# Fitting a minibinder to an N-acetyltransferase domain

The surface this binder covers, on an N-acetyltransferase domain-containing protein, has a basic side rich in arginine and lysine and a largely hydrophobic ridge built around a proline-containing loop. Polar side chains on the target's strands complete the site. The binder is a 64-residue helical miniprotein that meets it mainly through helix 3, helix 4 and the loop between them.

Target sequence: MIKFISADDVLPLRNTILREGRLTLDECRFKGDDGESAFHLGYYAGDELVCVASFHLQQHPEFEGAGYQLRGMATAATYQGKGIGNQLVNFAIVYMRGQKVNYVWCNARKVAAKFYASLGFEIISEEFDIPGIGPHYVMYLKIQ

Starting binder: QPRREYTAEEIAELYEEAKANPGNPELKRRFVRVMEENREAARELIEKYYDADEVINFYRRAKR

In silico complex, binder last:
């Protein structure tokens, strides 16, 4: 079941999945998590929160109109590869369309690019390396 | 100088200085070099001291 959740609720999975459990929960916060137009989604398997994503109202410099940046996409290891992330992001796309948002974008790790491409995101940059993190693309989806 | 180890906090200070002084391209070049020479500290900066995507976007543009 997909729910809107708090900025605090996303932090455990961000830590476990994106930071290998190495940080405190407070260290997993992103600037903008508490922004007025920011929203966070969670997928629950029973009572267990197994997938999270955060959306910040943040225009990308190269595009016009209202845009959300997708951040902190994380799925619990035992629930990966089951289409849960696709369901959660598709829910967000429908929601943003109803809010007259023009696009959503992300800095996608290269290893996740196929996931975003399956949702209709397009690669719009050359591959770039982030020191200590690895290769990335900027990926973009126009919301119609 | 090239082998001086930077902490994540020191890289954050360089990032803020470079961001605040766009008319001085040497600061952007230094930030890029320091990030690339101090990969573990750069990872820490990205992961816990700054909004990762803002730093990533700045780094990407500064490399151009």
């Amino acid at each position: 079941m997909i729910k809107f959740i708090s900025a605090d609720d996303v932090l455990p999975l961000r830590n476990t999945i994106l930071r290998e459990g190495r940080l405190t929960l407070d260290e997993c916060r992103f600037k903008g998590d508490d922004g007025e137009s920011a929203f966070h989604l969670g997928y629950y398997a029973g009572d267990e929160l197994v997938c999270v994503a955060s959306f910040h109202l943040q225009q990308h410099p190269e595009f016009e109109g209202a845009g959300y940046q997708l951040r902190g996409m994380a799925t619990a290891a035992t629930y990966q590869g089951k289409g849960i992330g696709n369901q959660l992001v598709n829910f967000a796309i429908v929601y943003m369309r109803g809010q007259k948002v023009n696009y959503v974008w992300c800095n996608a790790r290269k290893v996740a690019a196929k996931f975003y491409a399956s949702l209709g995101f397009e690669i719009i940059s050359e591959e770039f390396d982030i020191p200590g993190i690895g290769p990335h693309y900027v990926m973009y989806l126009k919301i119609q | 100088q090239p082998r001086r180890e930077y902490t994540a906090e020191e890289i954050a200070e360089l990032y803020e200085e470079a961001k605040a002084n766009p008319g001085n391209p040497e600061l952007k070049r230094r930030f890029v070099r320091v990030m690339e020479e101090n990969r573990e500290a750069a990872r820490e900066l990205i992961e816990k001291y700054y909004d990762a995507d803002e730093v990533i976007n700045f780094y990407r543009r500064a490399k151009r």

All structures and binding effects here are computed, and none has been measured at the bench. Each design is compared with its parent, the best design up to that point, and mutations always refer to the binder.

## The binder's connecting loop and helix 3

The first design is D51N. In the binder's loop, D51 rests against target K31 and forms a salt bridge with target R71. The modelled interaction gets weaker, so D51 stays. Asparagine still touches K31, but the R71 bridge is gone, as is one from binder E54 to K31. Since the side chains are similar in size, the lost charge is the likely cause.

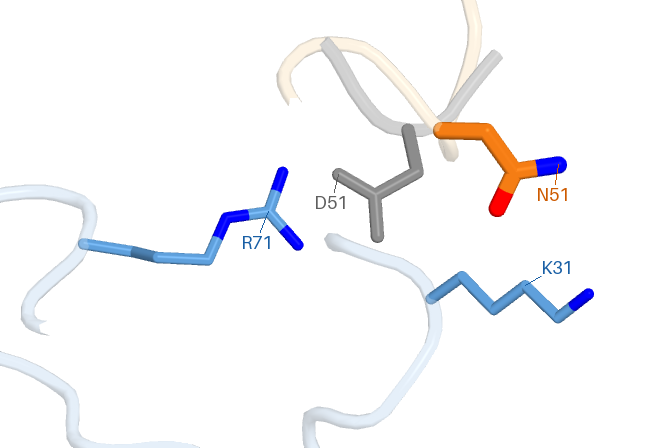
D51N beside target K31 and R71, with the old side chain in gray, the new one in orange and target residues in blue. In every panel, a dashed line is a polar contact in that particular model; the text follows the consensus of the predictions, so the two can differ.

L45F/Y50K changes a helix 3 residue and a loop residue, neither in steady contact with the target. Here the modelled interaction gets stronger, and this becomes the parent. F45 still makes no lasting contact, while K50 gains a backbone-to-backbone hydrogen bond with target K31. Binder D53 loses its packing against target Q69, and binder E54 its bridge to K31. The loop may sit better, but neither mutation is tested alone.

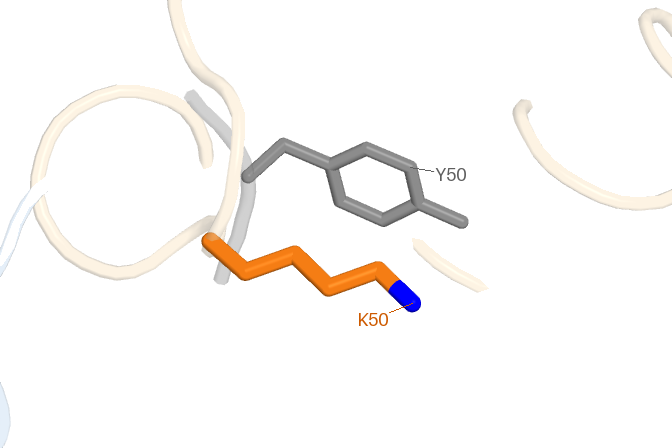
Y50K, with no target residue near enough to be drawn.

In helix 3, R39P replaces an arginine that pairs with target D129 and lies against target P131. The modelled interaction is about the same, and the parent is kept. Proline only grazes target P131 and G132, while binder D53 and Y59 gain packing against target R71 and I130, respectively. Either the salt bridge is worth little or those gains offset it.

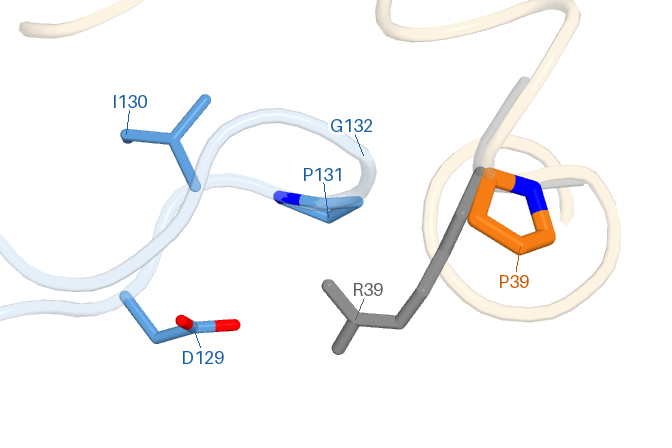
R39P with target D129, I130, P131 and G132.

Q1N/P25A/A52P alters two positions with no steady target contact, plus A52, which brushes target R71 from the start of helix 4. The result is a stronger modelled interaction, and all three are carried forward. P52 packs against target F30. Binder D51 trades a salt bridge with target K31 for one with R71, and binder D53 gains packing on R71 and a hydrogen bond to target N107. Proline suits a helix's first turn and may steady these neighbouring aspartates, though its effect is not isolated.

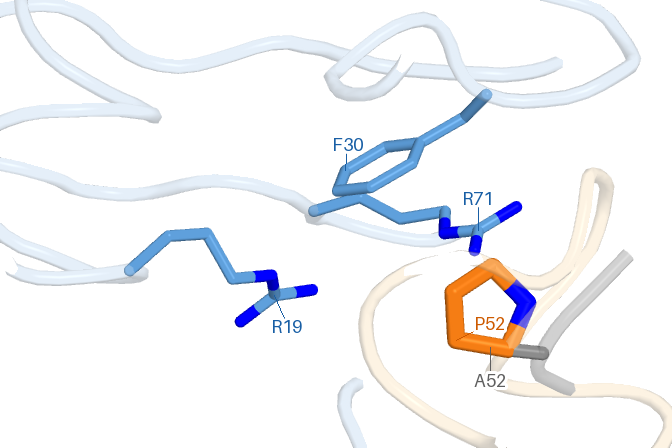
A52P with target R19, F30 and R71.

R39P is then made on this new parent, where the arginine again contacts target D129 and P131. The modelled interaction hardly moves, and R39 is retained. Proline skims target P131 and G132 with no gains elsewhere this time, which suggests that the D129 salt bridge is dispensable.

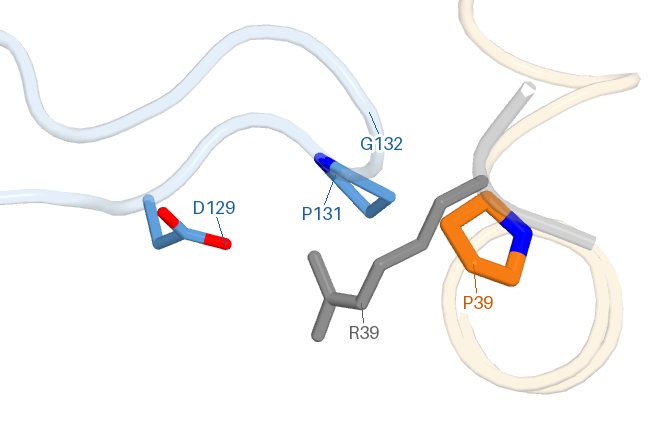
R39P beside target D129, P131 and G132.

## Around the target's proline loop

M35F/R43M changes M35, which sits on target P131, and R43, which lies against target G132 and near the like charge of target R22. The modelled interaction gets much weaker, and the pair is dropped. The binder can no longer be placed with confidence, so there are no new contacts to interpret.

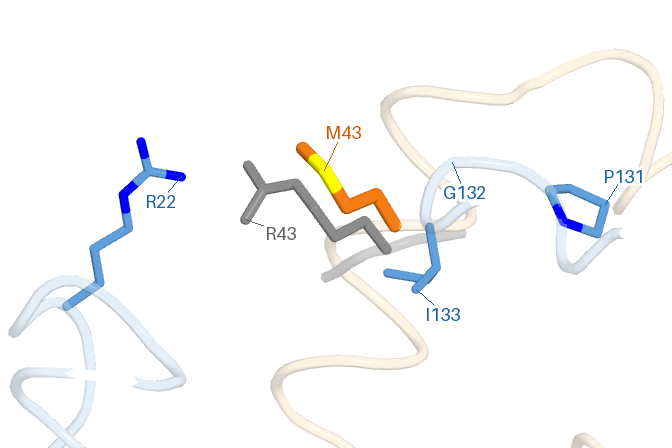
R43M with target R22, P131, G132 and I133.

R43V alone removes the same arginine from beside target G132 and R22. It leaves the modelled interaction far weaker and is not kept. Valine still meets G132, but binder A42 loses its packing on target P131. Any relief of charge repulsion is apparently outweighed, perhaps because a short, β-branched side chain supports this helix and its seating poorly.

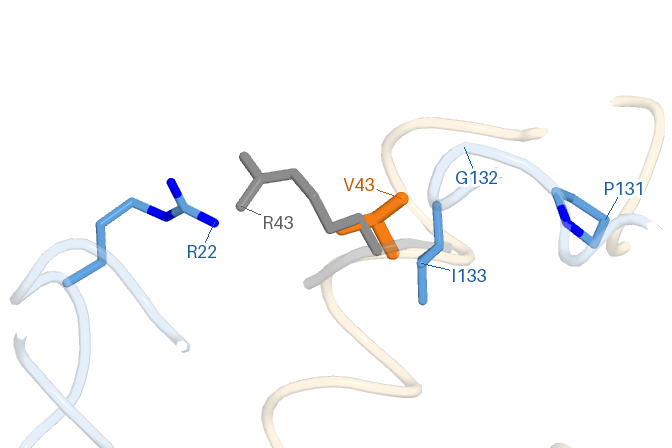
R43V near target R22 and the P131 to I133 stretch.

R39F/E47R/D51S replaces three salt-bridging residues: R39 pairs with target D129, D51 with target R71, and E47 with target R22 while also leaning on target R19. The modelled interaction weakens sharply, and the parent stands. No reliable binding arrangement emerges. Removing two acids and adding an arginine opposite a basic surface is a plausible cause, though the individual effects cannot be separated.

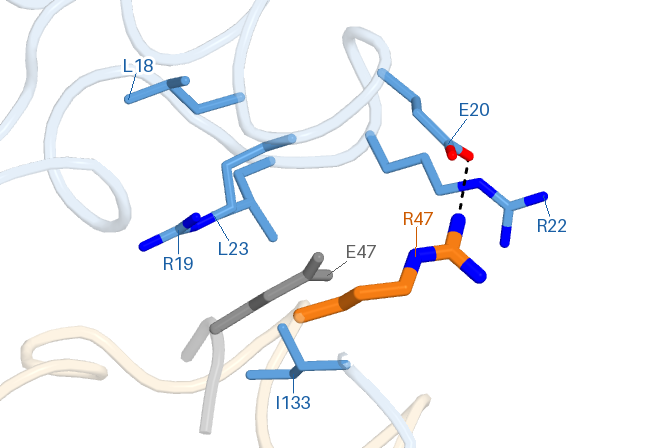
E47R among target residues including R19, E20, R22 and L23.

On helix 2, E36R reverses the charge of a residue that only just reaches target P131. There is no real change in the modelled interaction, so E36 stays. Arginine is equally peripheral. Binder D53 loses its hydrogen bond to target N107 and binder I56 its packing on target F128, without evident cost.

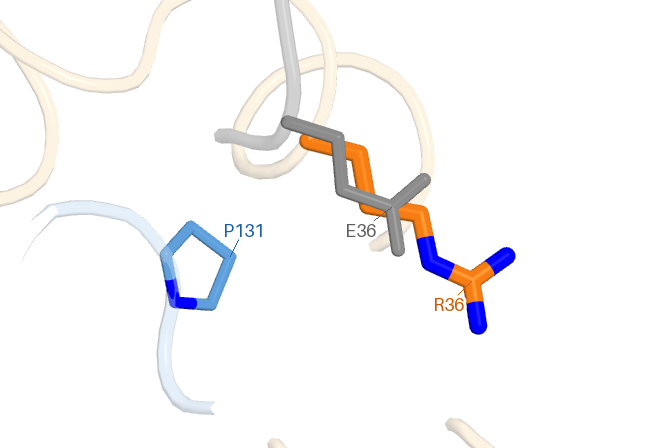
E36R beside target P131.

V34I enlarges a helix 2 residue that has no steady contact with the target. The modelled interaction holds about level, and the mutation is left behind. Isoleucine does not engage the target either, as expected for a conservative change outside the interface.

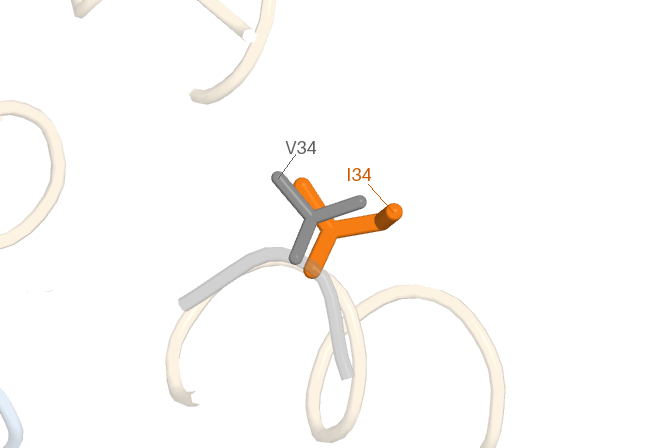
V34I, with no target residue within drawing distance.

## Helix 4 and the approach to it

I46L/K50Y/R60Y spans the site: I46 packs against target I133, K50 shares a backbone hydrogen bond with target K31, and R60 rests on target F128. Together they make the modelled interaction much weaker and are discarded. Yet all those contacts survive, Y50 adds packing on target R29, F30 and K31, and binder E54 regains its bridge to K31. The contacts do not explain the loss. They do show that the backbone bond at position 50 does not require lysine.

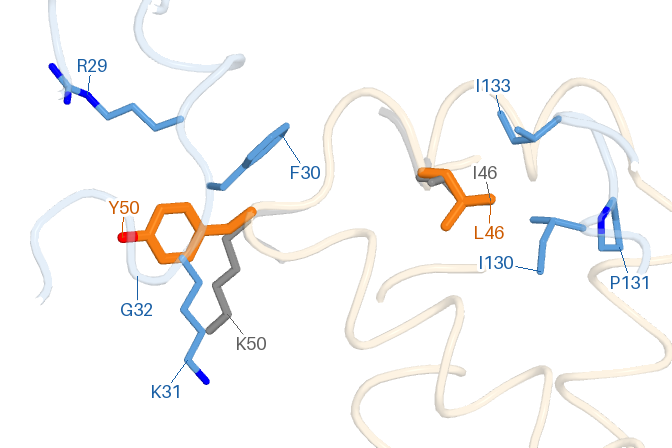
K50Y and I46L with target R29 to G32, I130, P131 and I133.

N57D puts a charge on a helix 4 residue that lightly touches target N107. The modelled interaction gets stronger, and D57 joins the parent. Aspartate hydrogen-bonds to N107, and binder I56 now packs against that same residue. A carboxylate is a good acceptor for an amide's hydrogens, so it probably helps seat helix 4 on this strand.

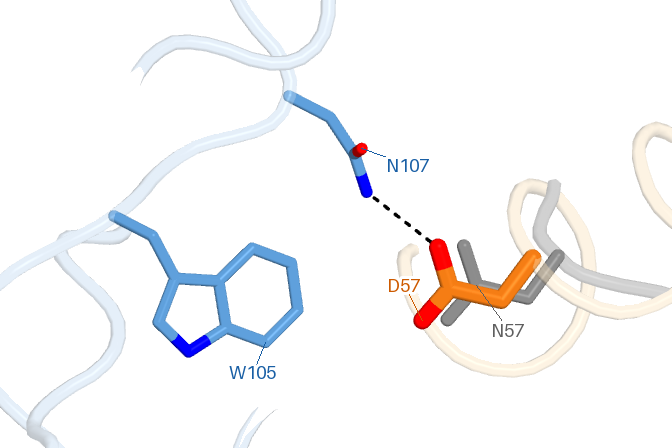
N57D with target W105 and N107.

## The target's basic side, ridge and strands

R39Q/E47S/D51E changes the binder's salt-bridge partners for target D129, R22 and R71, respectively. A far weaker modelled interaction follows, and the parent is unchanged. Q39 hydrogen-bonds to the backbone of target G132, and the backbones of binder S47 and Y49 bond to target R19, but the R22 bridge is gone. E51 keeps the R71 bridge and bonds to the backbone of target K31, while binder K50 loses its hold on K31. The missing acid at 47, or a longer side chain disturbing the loop, could be responsible.

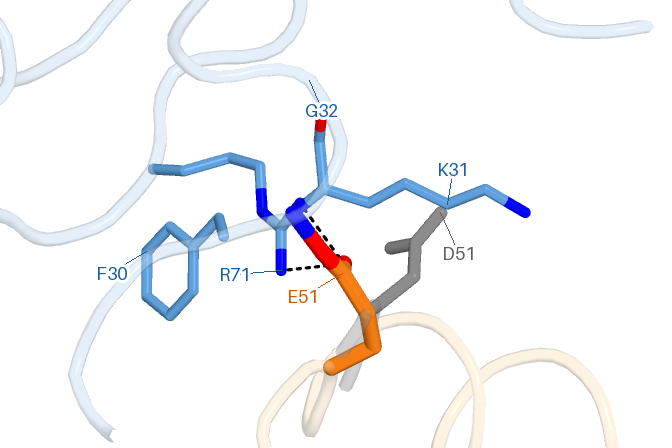
D51E with target F30, K31, G32 and R71.

R39M/R43H swaps out two arginines, the first contacting target D129 and P131, the second lying on target G132 and I133 near R22. The modelled interaction gets weaker, so both arginines remain. M39 packs on P131 and G132 without a salt bridge, and H43 still covers G132 and I133. Because position 39 tolerates even proline, histidine is the likelier cause, although this design cannot prove it.

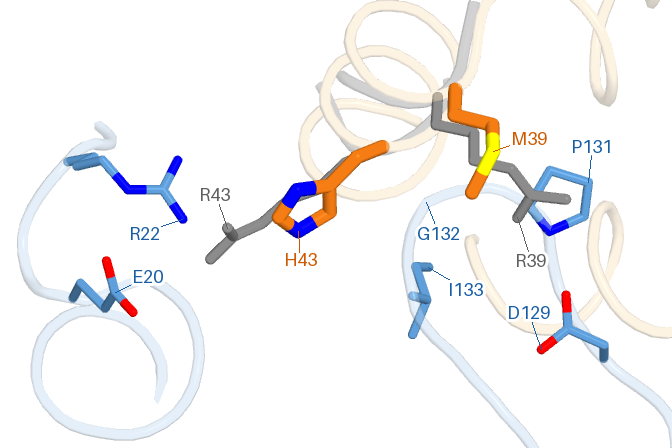
R43H and R39M with target residues including R22, D129, P131 and I133.

D51A trims the loop aspartate that touches target K31 and pairs with target R71. This weakens the modelled interaction and is not adopted. Alanine keeps the K31 contact, and binder E54 picks up a bridge to K31, but position 51 no longer pairs with R71. As with asparagine, the missing carboxylate seems to be what matters.

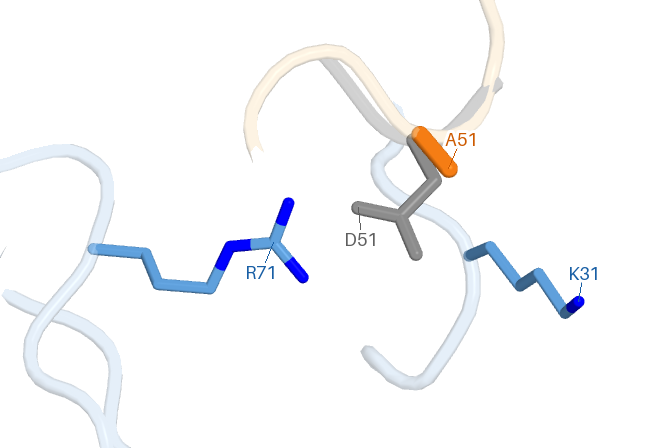
D51A beside target K31 and R71.

In M35Y/E47A, the outgoing methionine sits on target P131, and the glutamate contacts target R19 and R22. The modelled interaction comes out much weaker, and neither mutation is kept. Y35 retains the P131 packing and adds a hydrogen bond to its backbone. A47 bonds to R19 through its own backbone but cannot bridge to R22. Binder I46 gains packing on target G132, while binder K50 loses packing on target K31. Losing the acid is a reasonable explanation, but so is a poorly tolerated aromatic ring at 35.

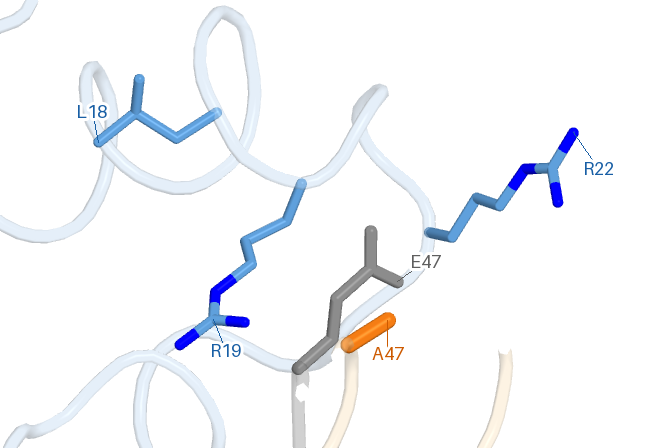
E47A with target L18, R19 and R22.

I56R/D57E changes an isoleucine nestled against target N107, F128 and I130, and the aspartate that hydrogen-bonds to N107. The modelled interaction gets far weaker, so the parent is retained. R56 touches I130 and hydrogen-bonds to target H136, but brings its positive charge close to target R19 and R109. E57 makes only glancing contact with N107. Repulsion, lost hydrophobic packing and an overlong acid may all contribute.

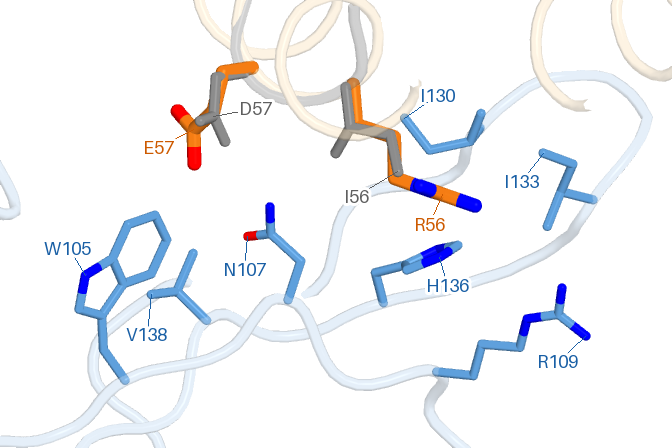
I56R and D57E with target residues including N107, R109, I130 and H136.

## The whole interface

The best design carries Q1N/P25A/L45F/Y50K/A52P/N57D. Its modelled interaction is much stronger than that of the starting binder, and its interface is predicted with confidence.

Final binder: NPRREYTAEEIAELYEEAKANPGNAELKRRFVRVMEENREAAREFIEKYKDPDEVIDFYRRAKR

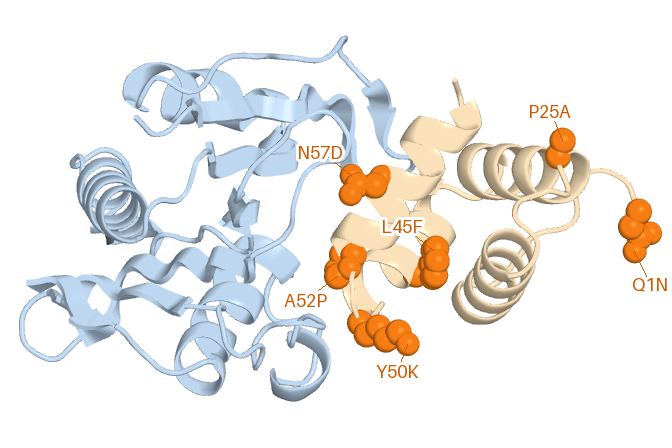
The final complex, with the target in pale blue, the binder in pale orange and side chains that differ from the start as orange spheres.

The predictions favor acids facing the target's basic and polar residues. The clearest cases, each isolated by single mutations, are binder D51 against target R71 and binder D57 against target N107. Binder D53 engages target Q69, R71 and N107 but is never varied. Binder E47 against target R22 also looks valuable, although it is only ever replaced alongside other residues. Around the binder's loop, the favored arrangement has a backbone hydrogen bond from K50 to target K31 and a proline at 52 resting on target F30.

Along the target's ridge from F128 to I133, the favored design supplies hydrophobic packing through binder M35, A42, I46, I56 and Y59, with R60 lying on F128. Arginine fares best of the residues tried at binder position 43, despite the nearby like charge, whereas positions 34, 36 and 39 tolerate their single substitutions.

The predictions argue against neutralizing binder position 51 or placing valine at 43. Less directly, they also disfavor removing the acid at 47, an aromatic ring at 35, and a positive charge at 56 paired with a longer acid at 57.